# Fitting a helical minibinder to a HEPN domain

This site on a RiboL-PSP-HEPN domain-containing protein from Bacteroidota poses a problem of mixed chemistry. Its helices display aromatic and aliphatic side chains, interspersed with charged groups and bordered by a glycine-containing loop. A binder has to match that uneven surface while compensating any polar groups it takes away from water.

Target sequence: MNEKAKPTITEFFLEKVNNTYDKNGQHLIYNFFLIFSRFECALKESGYHNRSETKLQPDWDGFIISIRENFNPFTNQILEEAVNYLKNNPPKVQIFSDGNLEWKPRVGDINQPLINKLSLSIRDVRNNLFHGGKFNGNYKEDESRNYILLKSVIVVLQEWLSLNDTVKENFKNDI

Starting minibinder, 80 residues: SRAGLSPAERAQEDREIVVAIILQKLAELARANPENLSPEAREFGRRFRENPSAVVKEYARMPPDDLMDAQTALLQGIVR

This is the structural model for those sequences.
Amino acid sequence: MNEKAKPTITEFFLEKVNNTYDKNGQHLIYNFFLIFSRFECALKESGYHNRSETKLQPDWDGFIISIRENFNPFTNQILEEAVNYLKNNPPKVQIFSDGNLEWKPRVGDINQPLINKLSLSIRDVRNNLFHGGKFNGNYKEDESRNYILLKSVIVVLQEWLSLNDTVKENFKNDI
Amino acid sequence: SRAGLSPAERAQEDREIVVAIILQKLAELARANPENLSPEAREFGRRFRENPSAVVKEYARMPPDDLMDAQTALLQGIVR
């Protein structure tokens, strides 16, 4: 009874995308990709990488060390709200347990500085976006936890970019 | 309705939707900047026009770090 005429492949993807995310949500996902992509390229170009001969990866921990003494989450209200949201509503992480995929809170060191916790949460947001299987089926942009996480990450990344001139210049160059 | 989808099937569908959003925007950017596309970006644009579903599924099968690298490489080949 529920089988319906199948649209063309192109029509099927457009319908699915637009039914899942409104245009503002689609722009937010794309902007998140752009900022994260350019940021990680800038990290590696600035020397924050693992020096791998097989797969060069950004060194987020080294970058955090370079900015932690100048990071102030109370610099302005927009930044403060983003930091508080990530702190109080951290993304869950996907694990494999007893043959099943599960979403669990990240187990963290209580003594870890806030900036380090934020760095892990930001990377968790990126990974969760590309893994699929989001927290719930709510995709409305204004009420979606996923939208608020993406917006908060972008705010924090923009602040961190301002704190390291070498990374900032490499982010701006060749972009 | 999506009744009957397993968690794994739902996760795959969610990945494909996110990939479709990003690749659609990269394809639009490539069309807007035709003069200096890398060979890889030009081929991506051609393939995406011909069969966007196949390209989306190819990318959505990658692990997240590989996916990020592949989409980044497309972006760099478009805006170089």

The binder begins with helices 1 and 4 doing most of the touching, and helix 3 at one edge. Each variant is made from the parent, meaning the best design so far. All structures and changes in binding are computed, not measured, and reflect how a structure prediction model rates each interface.

## 1. Positions 25, 69, 72 and 76

The interface after p.Lys25Ala, p.Asp69Tyr, p.Thr72Ile and p.Gln76Ser is predicted to be far less stable. In the parent, binder Lys25 lies against target Tyr30, Asp69 forms a salt bridge with target Lys55, Thr72 hydrogen-bonds to target Ser37, and Gln76 grazes target Cys41.

The variant cannot be placed reliably, so its contacts are unknown. Tyrosine lacks the charge for that bridge and isoleucine the hydroxyl for that bond, which may contribute to the loss. The starting design remains the parent.

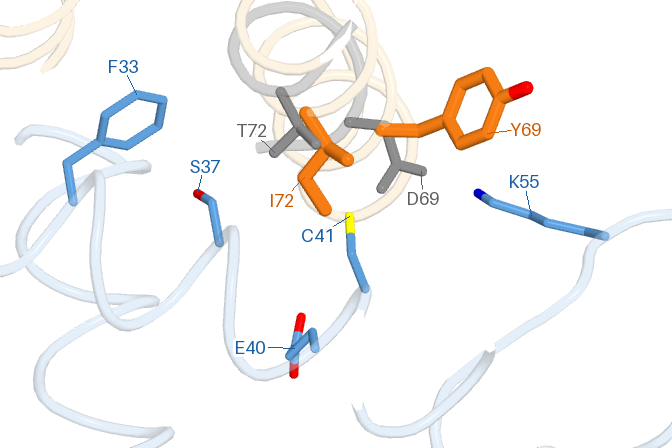
Binder p.Thr72Ile and p.Asp69Tyr near target Ser37 and Lys55, with old side chains gray, new ones orange and target residues blue. In every panel, a dashed line is a polar contact in that particular model; the text counts only contacts that most of the models share.

## 2. Positions 25, 64, 66 and 75

With p.Lys25Arg, p.Pro64Leu, p.Asp66His and p.Leu75Phe, modelled binding drops sharply. Binder Arg25 still meets target Tyr30, Leu64 extends beyond target His131 to Arg126, Asn127 and Phe130, and Phe75 reaches target Arg38 as well as Leu34.

However, binder His66 only brushes target Lys55, where aspartate made a salt bridge, and binder Met68 trades target Phe36 and Ser37 for Arg126. These losses plausibly outweigh the added packing.

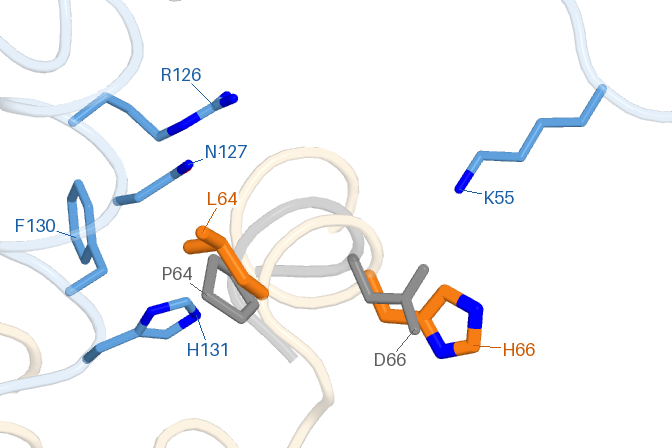
Binder p.Pro64Leu and p.Asp66His with target Lys55, Arg126, Asn127, Phe130 and His131.

## 3. Positions 13 and 64

The variant carrying p.Glu13Arg and p.Pro64Asp, set against the parent, is a weaker predicted binder. Binder Arg13 stays against target Lys16, but a salt bridge has become a pairing of like charges.

On helix 4, Asp64 hydrogen-bonds to target His131, which proline simply rested against, while binder Arg15 loses its bond to that histidine's backbone. The charge reversal is a likely cost, though this exchange could also matter.

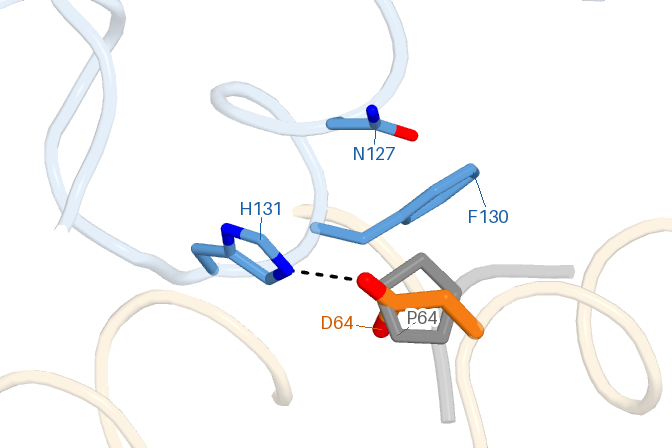
Binder p.Pro64Asp beside target Asn127, Phe130 and His131.

## 4. Positions 21 and 25

After p.Ile21Val and p.Lys25Pro, the interface is expected to be much less stable. Binder Ile21 spans target Val17, Tyr21, Gln26 and Ile29, and the shorter valine keeps only Gln26 and Ile29.

Binder Pro25 still touches target Tyr30, but proline has no amide hydrogen for the helix's backbone bonding. Thinner packing and strain in helix 1 are both reasonable explanations.

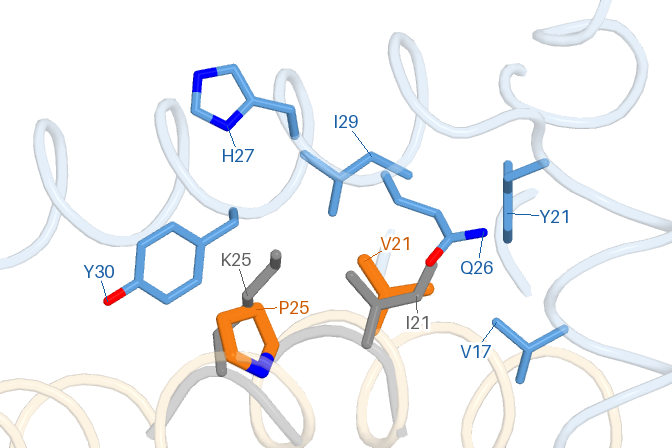
Binder p.Ile21Val and p.Lys25Pro facing target Val17, Tyr21, Gln26, Ile29 and Tyr30.

## 5. Positions 71 and 76

With p.Gln71Leu and p.Gln76Leu, binding to the target rises, per the model. On helix 4, Gln71 lay against target Phe33, and Leu71 engages both Phe33 and Phe130. Binder neighbours gain contacts too: Pro64 with target Asn127, Met68 with target Arg126, and Leu75 with target Phe33.

Leucine should suit these rings because it offers hydrocarbon surface without burying an amide. Binder Leu76 has no persistent contact here, where glutamine skimmed target Cys41, so position 71 is the likelier contributor, although neither is tested alone. Both mutations are carried forward.

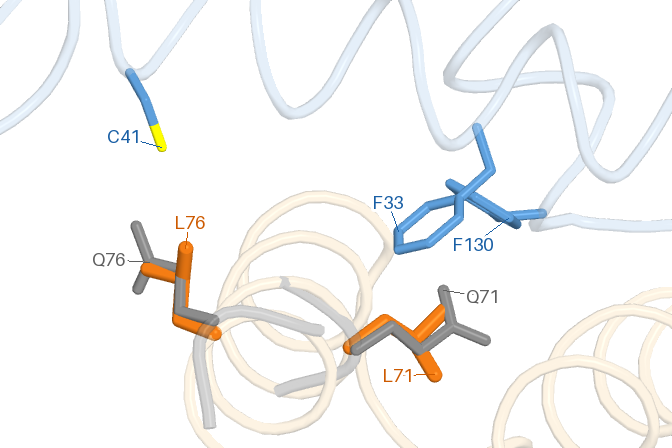
Binder p.Gln71Leu and p.Gln76Leu with target Phe33, Cys41 and Phe130.

## 6. Positions 17, 22, 67 and 79

The interface after p.Ile17Lys, p.Ile22Trp, p.Leu67Phe and p.Val79Pro is computed to be far less stable. In the parent, binder Ile17 covers target Lys16, Val17, Thr20 and Tyr21, while Ile22 sits among target Ile29, Phe33 and Phe130. Binder Leu67 shares that last ring, and loop residue Val79 just reaches target Ile175.

No trustworthy arrangement emerges for the variant. I suspect that the new lysine is unwelcome beside target Lys16 and that the larger aromatics crowd target Phe130.

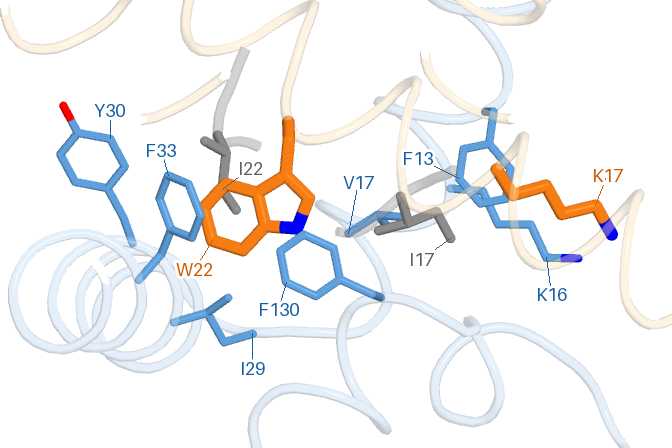
Binder p.Ile22Trp and p.Ile17Lys with target Lys16, Val17, Ile29, Phe33 and Phe130.

## 7. Positions 20, 53, 71 and 75

The variant with p.Ala20Trp, p.Ser53Tyr, p.Leu71Phe and p.Leu75Val is predicted to bind more weakly than the parent. Binder Trp20 spreads from alanine's partner, target Phe13, onto Thr10, Leu14 and Val17. On helix 3, Tyr53 covers target Ile9 and Phe13, where serine scarcely reached Ile9.

Binder Phe71 and Val75 keep their predecessors' partners, but Ile22 loses target Ile29, Arg15 loses target His131 and Pro64 loses target Asn127. Added bulk may be shifting the binder in its seat.

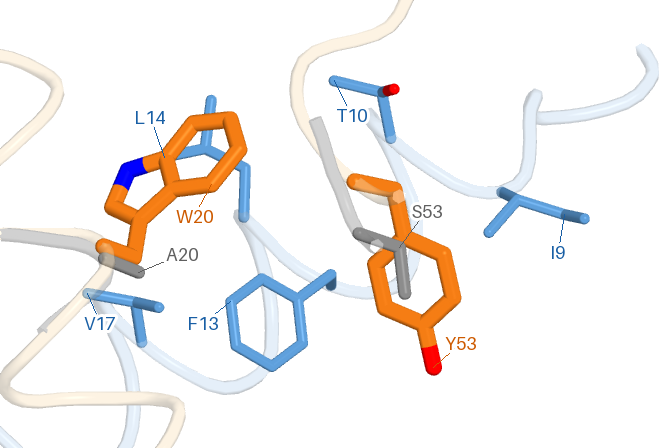
Binder p.Ala20Trp and p.Ser53Tyr near target Ile9, Thr10, Phe13, Leu14 and Val17.

## 8. Positions 10, 17, 18 and 68

With p.Arg10Gln, p.Ile17Met, p.Val18Ile and p.Met68Phe, predicted binding rises. Binder Ile18 keeps valine's contacts with target Leu129 and Phe130 and, being one carbon larger, also reaches Tyr21 and Ile29. Binder Phe68 meets the same target residues as methionine did (Phe33, Phe36, Ser37, Arg126 and Phe130), and a rigid ring may fill this aromatic recess better.

Binder Met17 retains isoleucine's partners, and position 10 has no lasting contact in either design. Closer filling at 18 and 68 is a sensible reading, but the credit cannot be divided. All four mutations enter the parent.

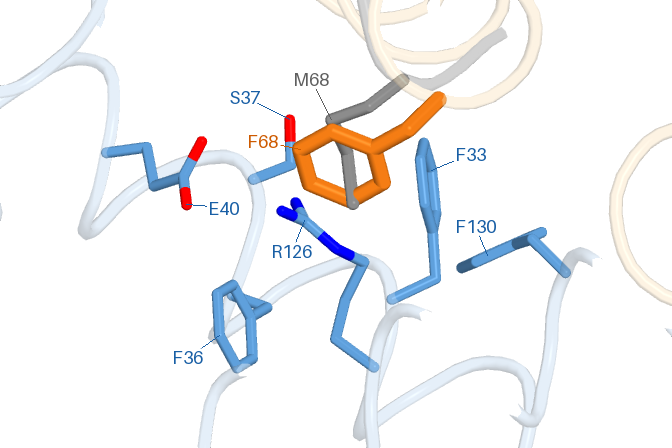
Binder p.Met68Phe among target Phe33, Phe36, Ser37, Arg126 and Phe130.

## 9. Positions 14, 20, 21 and 57

After p.Asp14His, p.Ala20Met, p.Ile21Ala and p.Lys57Arg, the modelled interface is far less stable. The parent's Asp14 hydrogen-bonds to the target loop at Asn136 and the backbone of Gly133. Its Ala20 touches target Phe13, and its Lys57 has no regular partner.

The model cannot position this variant with confidence. Histidine is probably a poor substitute for the carboxylate, and alanine at binder position 21 removes even more of the side chain facing target Val17 and Tyr21 than valine did.

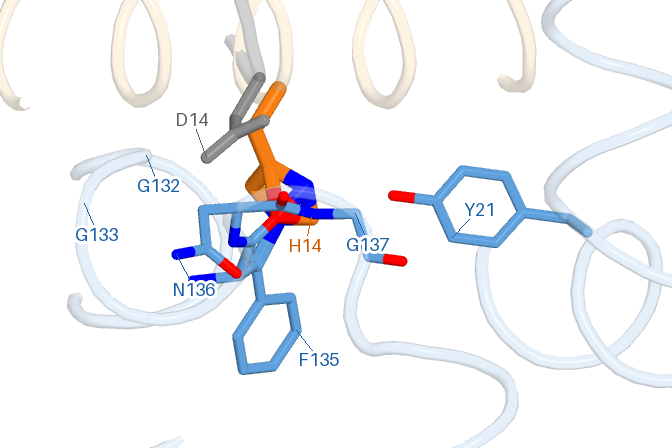
Binder p.Asp14His beside target Gly132, Gly133 and Asn136.

## 10. Positions 20, 65, 71 and 75

With p.Ala20Glu, p.Asp65Ser, p.Leu71Tyr and p.Leu75Asn, computed binding falls steeply. Binder Asp65 has no consistent contact in this parent, but the others face nonpolar surface: Ala20 at target Phe13, Leu71 at target Phe33 and Phe130, and Leu75 at target Phe33 and Leu34.

The variant's placement is uncertain. Presumably its carboxylate, hydroxyl and amide would shed water against these residues and get little in return.

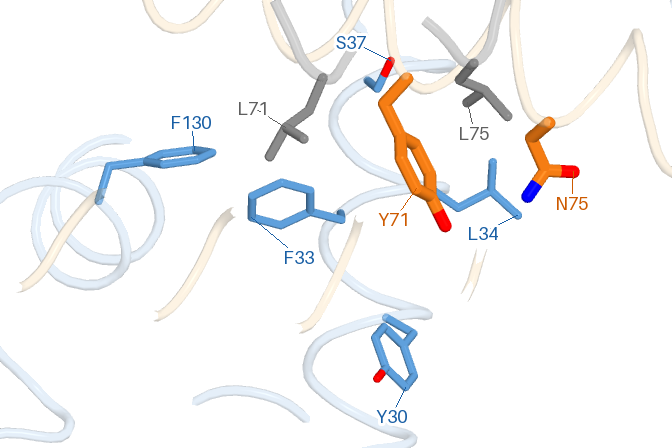
Binder p.Leu71Tyr and p.Leu75Asn with target Phe33, Leu34 and Phe130.

## 11. Positions 22 and 68

The p.Ile22Ser and p.Phe68His variant is expected to be a much weaker binder than the parent. Binder Ile22 and Phe68 converge on target Phe33 and Phe130 from helices 1 and 4. Both replacements are smaller and more polar, so they likely undermine the same hydrophobic cluster, though there is no dependable model of the new contacts.

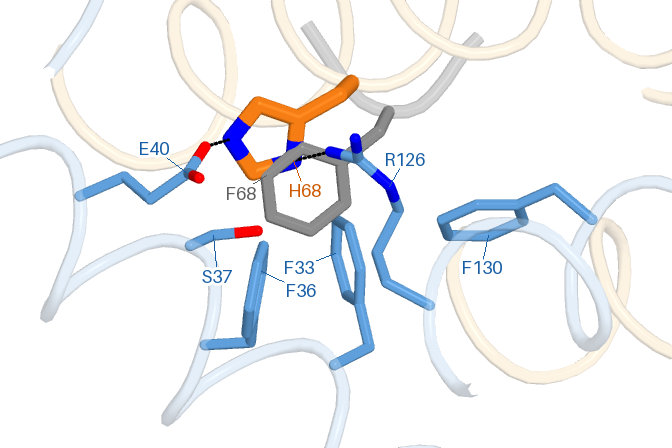
Binder p.Phe68His among target Phe33, Phe36, Arg126 and Phe130.

## 12. Positions 13 and 22

The interface after p.Glu13Met and p.Ile22Met is predicted to be much less stable. Binder Met13 gives up the salt bridge to target Lys16 for a glancing touch. Binder Met22 keeps target Ile29, Phe33 and Phe130 and adds Tyr30.

Around it, however, binder Ile18 loses target Ile29, and binder Leu26 and Leu75 lose target Phe33. Isoleucine's branched shape may therefore matter as well as its hydrophobicity, although the missing bridge confounds that reading.

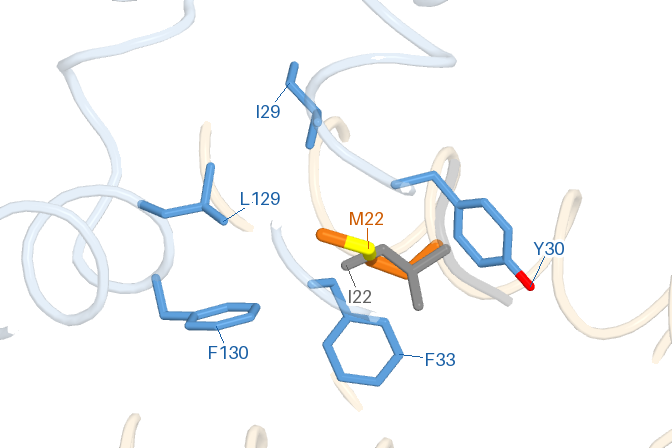
Binder p.Ile22Met with target Ile29, Tyr30, Phe33 and Phe130.

## 13. Positions 24 and 25

With p.Gln24Arg and p.Lys25Tyr, binding holds about steady, per the model. Binder Arg24 hydrogen-bonds to target Gln26, where glutamine had no settled partner, and Tyr25 extends from target Tyr30 to Gln26 and His27. The contacts do not explain why these additions bring no clear gain, and the parent is kept.

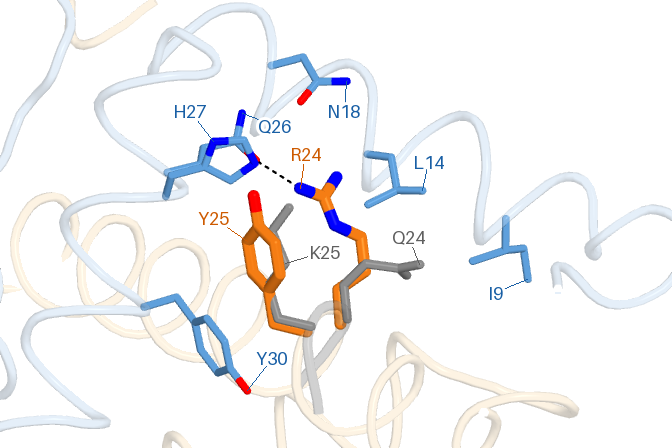
Binder p.Lys25Tyr and p.Gln24Arg near target Gln26, His27 and Tyr30.

## 14. Positions 11 and 22

Set against the parent, the p.Ala11Gln and p.Ile22Ala variant is a far weaker predicted binder. Binder Ala11 only skirted the target loop, whereas Gln11 lies against target His131 and Gly132 and hydrogen-bonds to target Gln94 and the His131 backbone.

Binder Ala22, however, loses isoleucine's hold on target Ile29, Phe33 and Phe130, and binder Leu26 leaves target Tyr30. The new polar bonds apparently cannot pay for a gap in the centre.

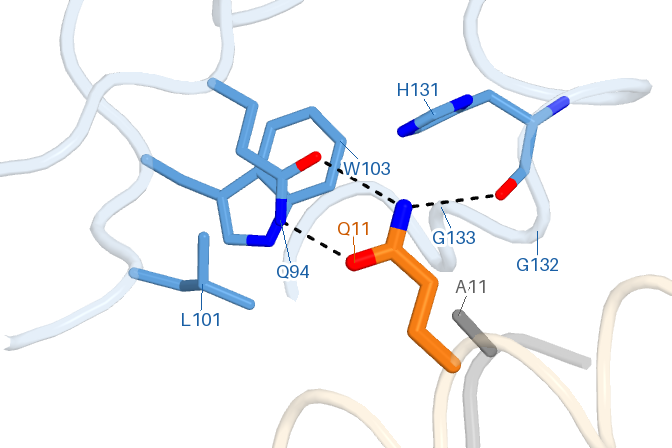
Binder p.Ala11Gln near target Gln94, His131 and Gly132.

## 15. Positions 1 and 53

After p.Ser1Asp and p.Ser53Val, the modelled interface is about as stable as before. The binder's first residue makes no sustained contact in either form. Binder Val53, unlike serine, reaches target Phe13, as binder Glu16 now does. As in variant 7, more coverage of this edge brings no evident benefit, and neither mutation is kept.

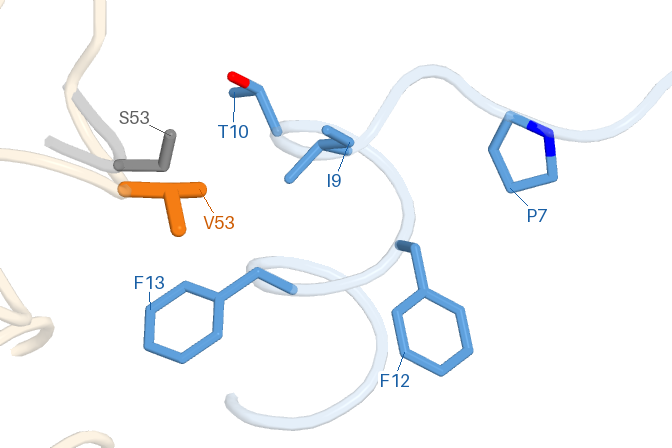
Binder p.Ser53Val near target Ile9, Thr10 and Phe13.

## The best design and what the target asks of it

The best design is variant 8, which is predicted to bind better than the start. It carries p.Arg10Gln, p.Ile17Met, p.Val18Ile, p.Met68Phe, p.Gln71Leu and p.Gln76Leu.

Final sequence: SRAGLSPAEQAQEDREMIVAIILQKLAELARANPENLSPEAREFGRRFRENPSAVVKEYARMPPDDLFDALTALLLGIVR

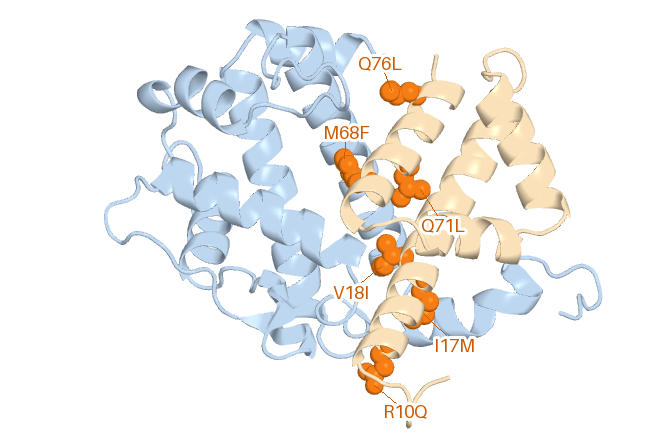
The whole final complex, with the target pale blue, the binder pale orange and side chains that differ from the start as orange spheres.

The predictions favor a closely fitted hydrophobic centre around target Ile29, Phe33 and Phe130. Binder helix 1 supplies branched aliphatic side chains at Ile18, Ile21, Ile22 and Leu26, with Met17 alongside. Helix 4 supplies Leu67, Leu71, Leu75 and the aromatic Phe68, and in this complex its Leu76 rests on target Cys41. Every variant that replaces binder Ile22 fares far worse, although each also carries other mutations.

Around that centre, the favored designs keep their complementary polar groups: binder Glu13 for target Lys16, Asp66 and Asp69 for target Lys55, Asp14 for the target loop at Gly133 and Asn136, and Thr72 for target Ser37.

Because mutations always come in groups, lessons about single positions remain inferences. With that caution, the predictions argue against polar or undersized side chains in the centre, proline within helix 1, and removing the acids that face target lysines. They show no clear reward for extra contacts near target Phe13 or Gln26, and favor filling the centre while leaving its polar border intact.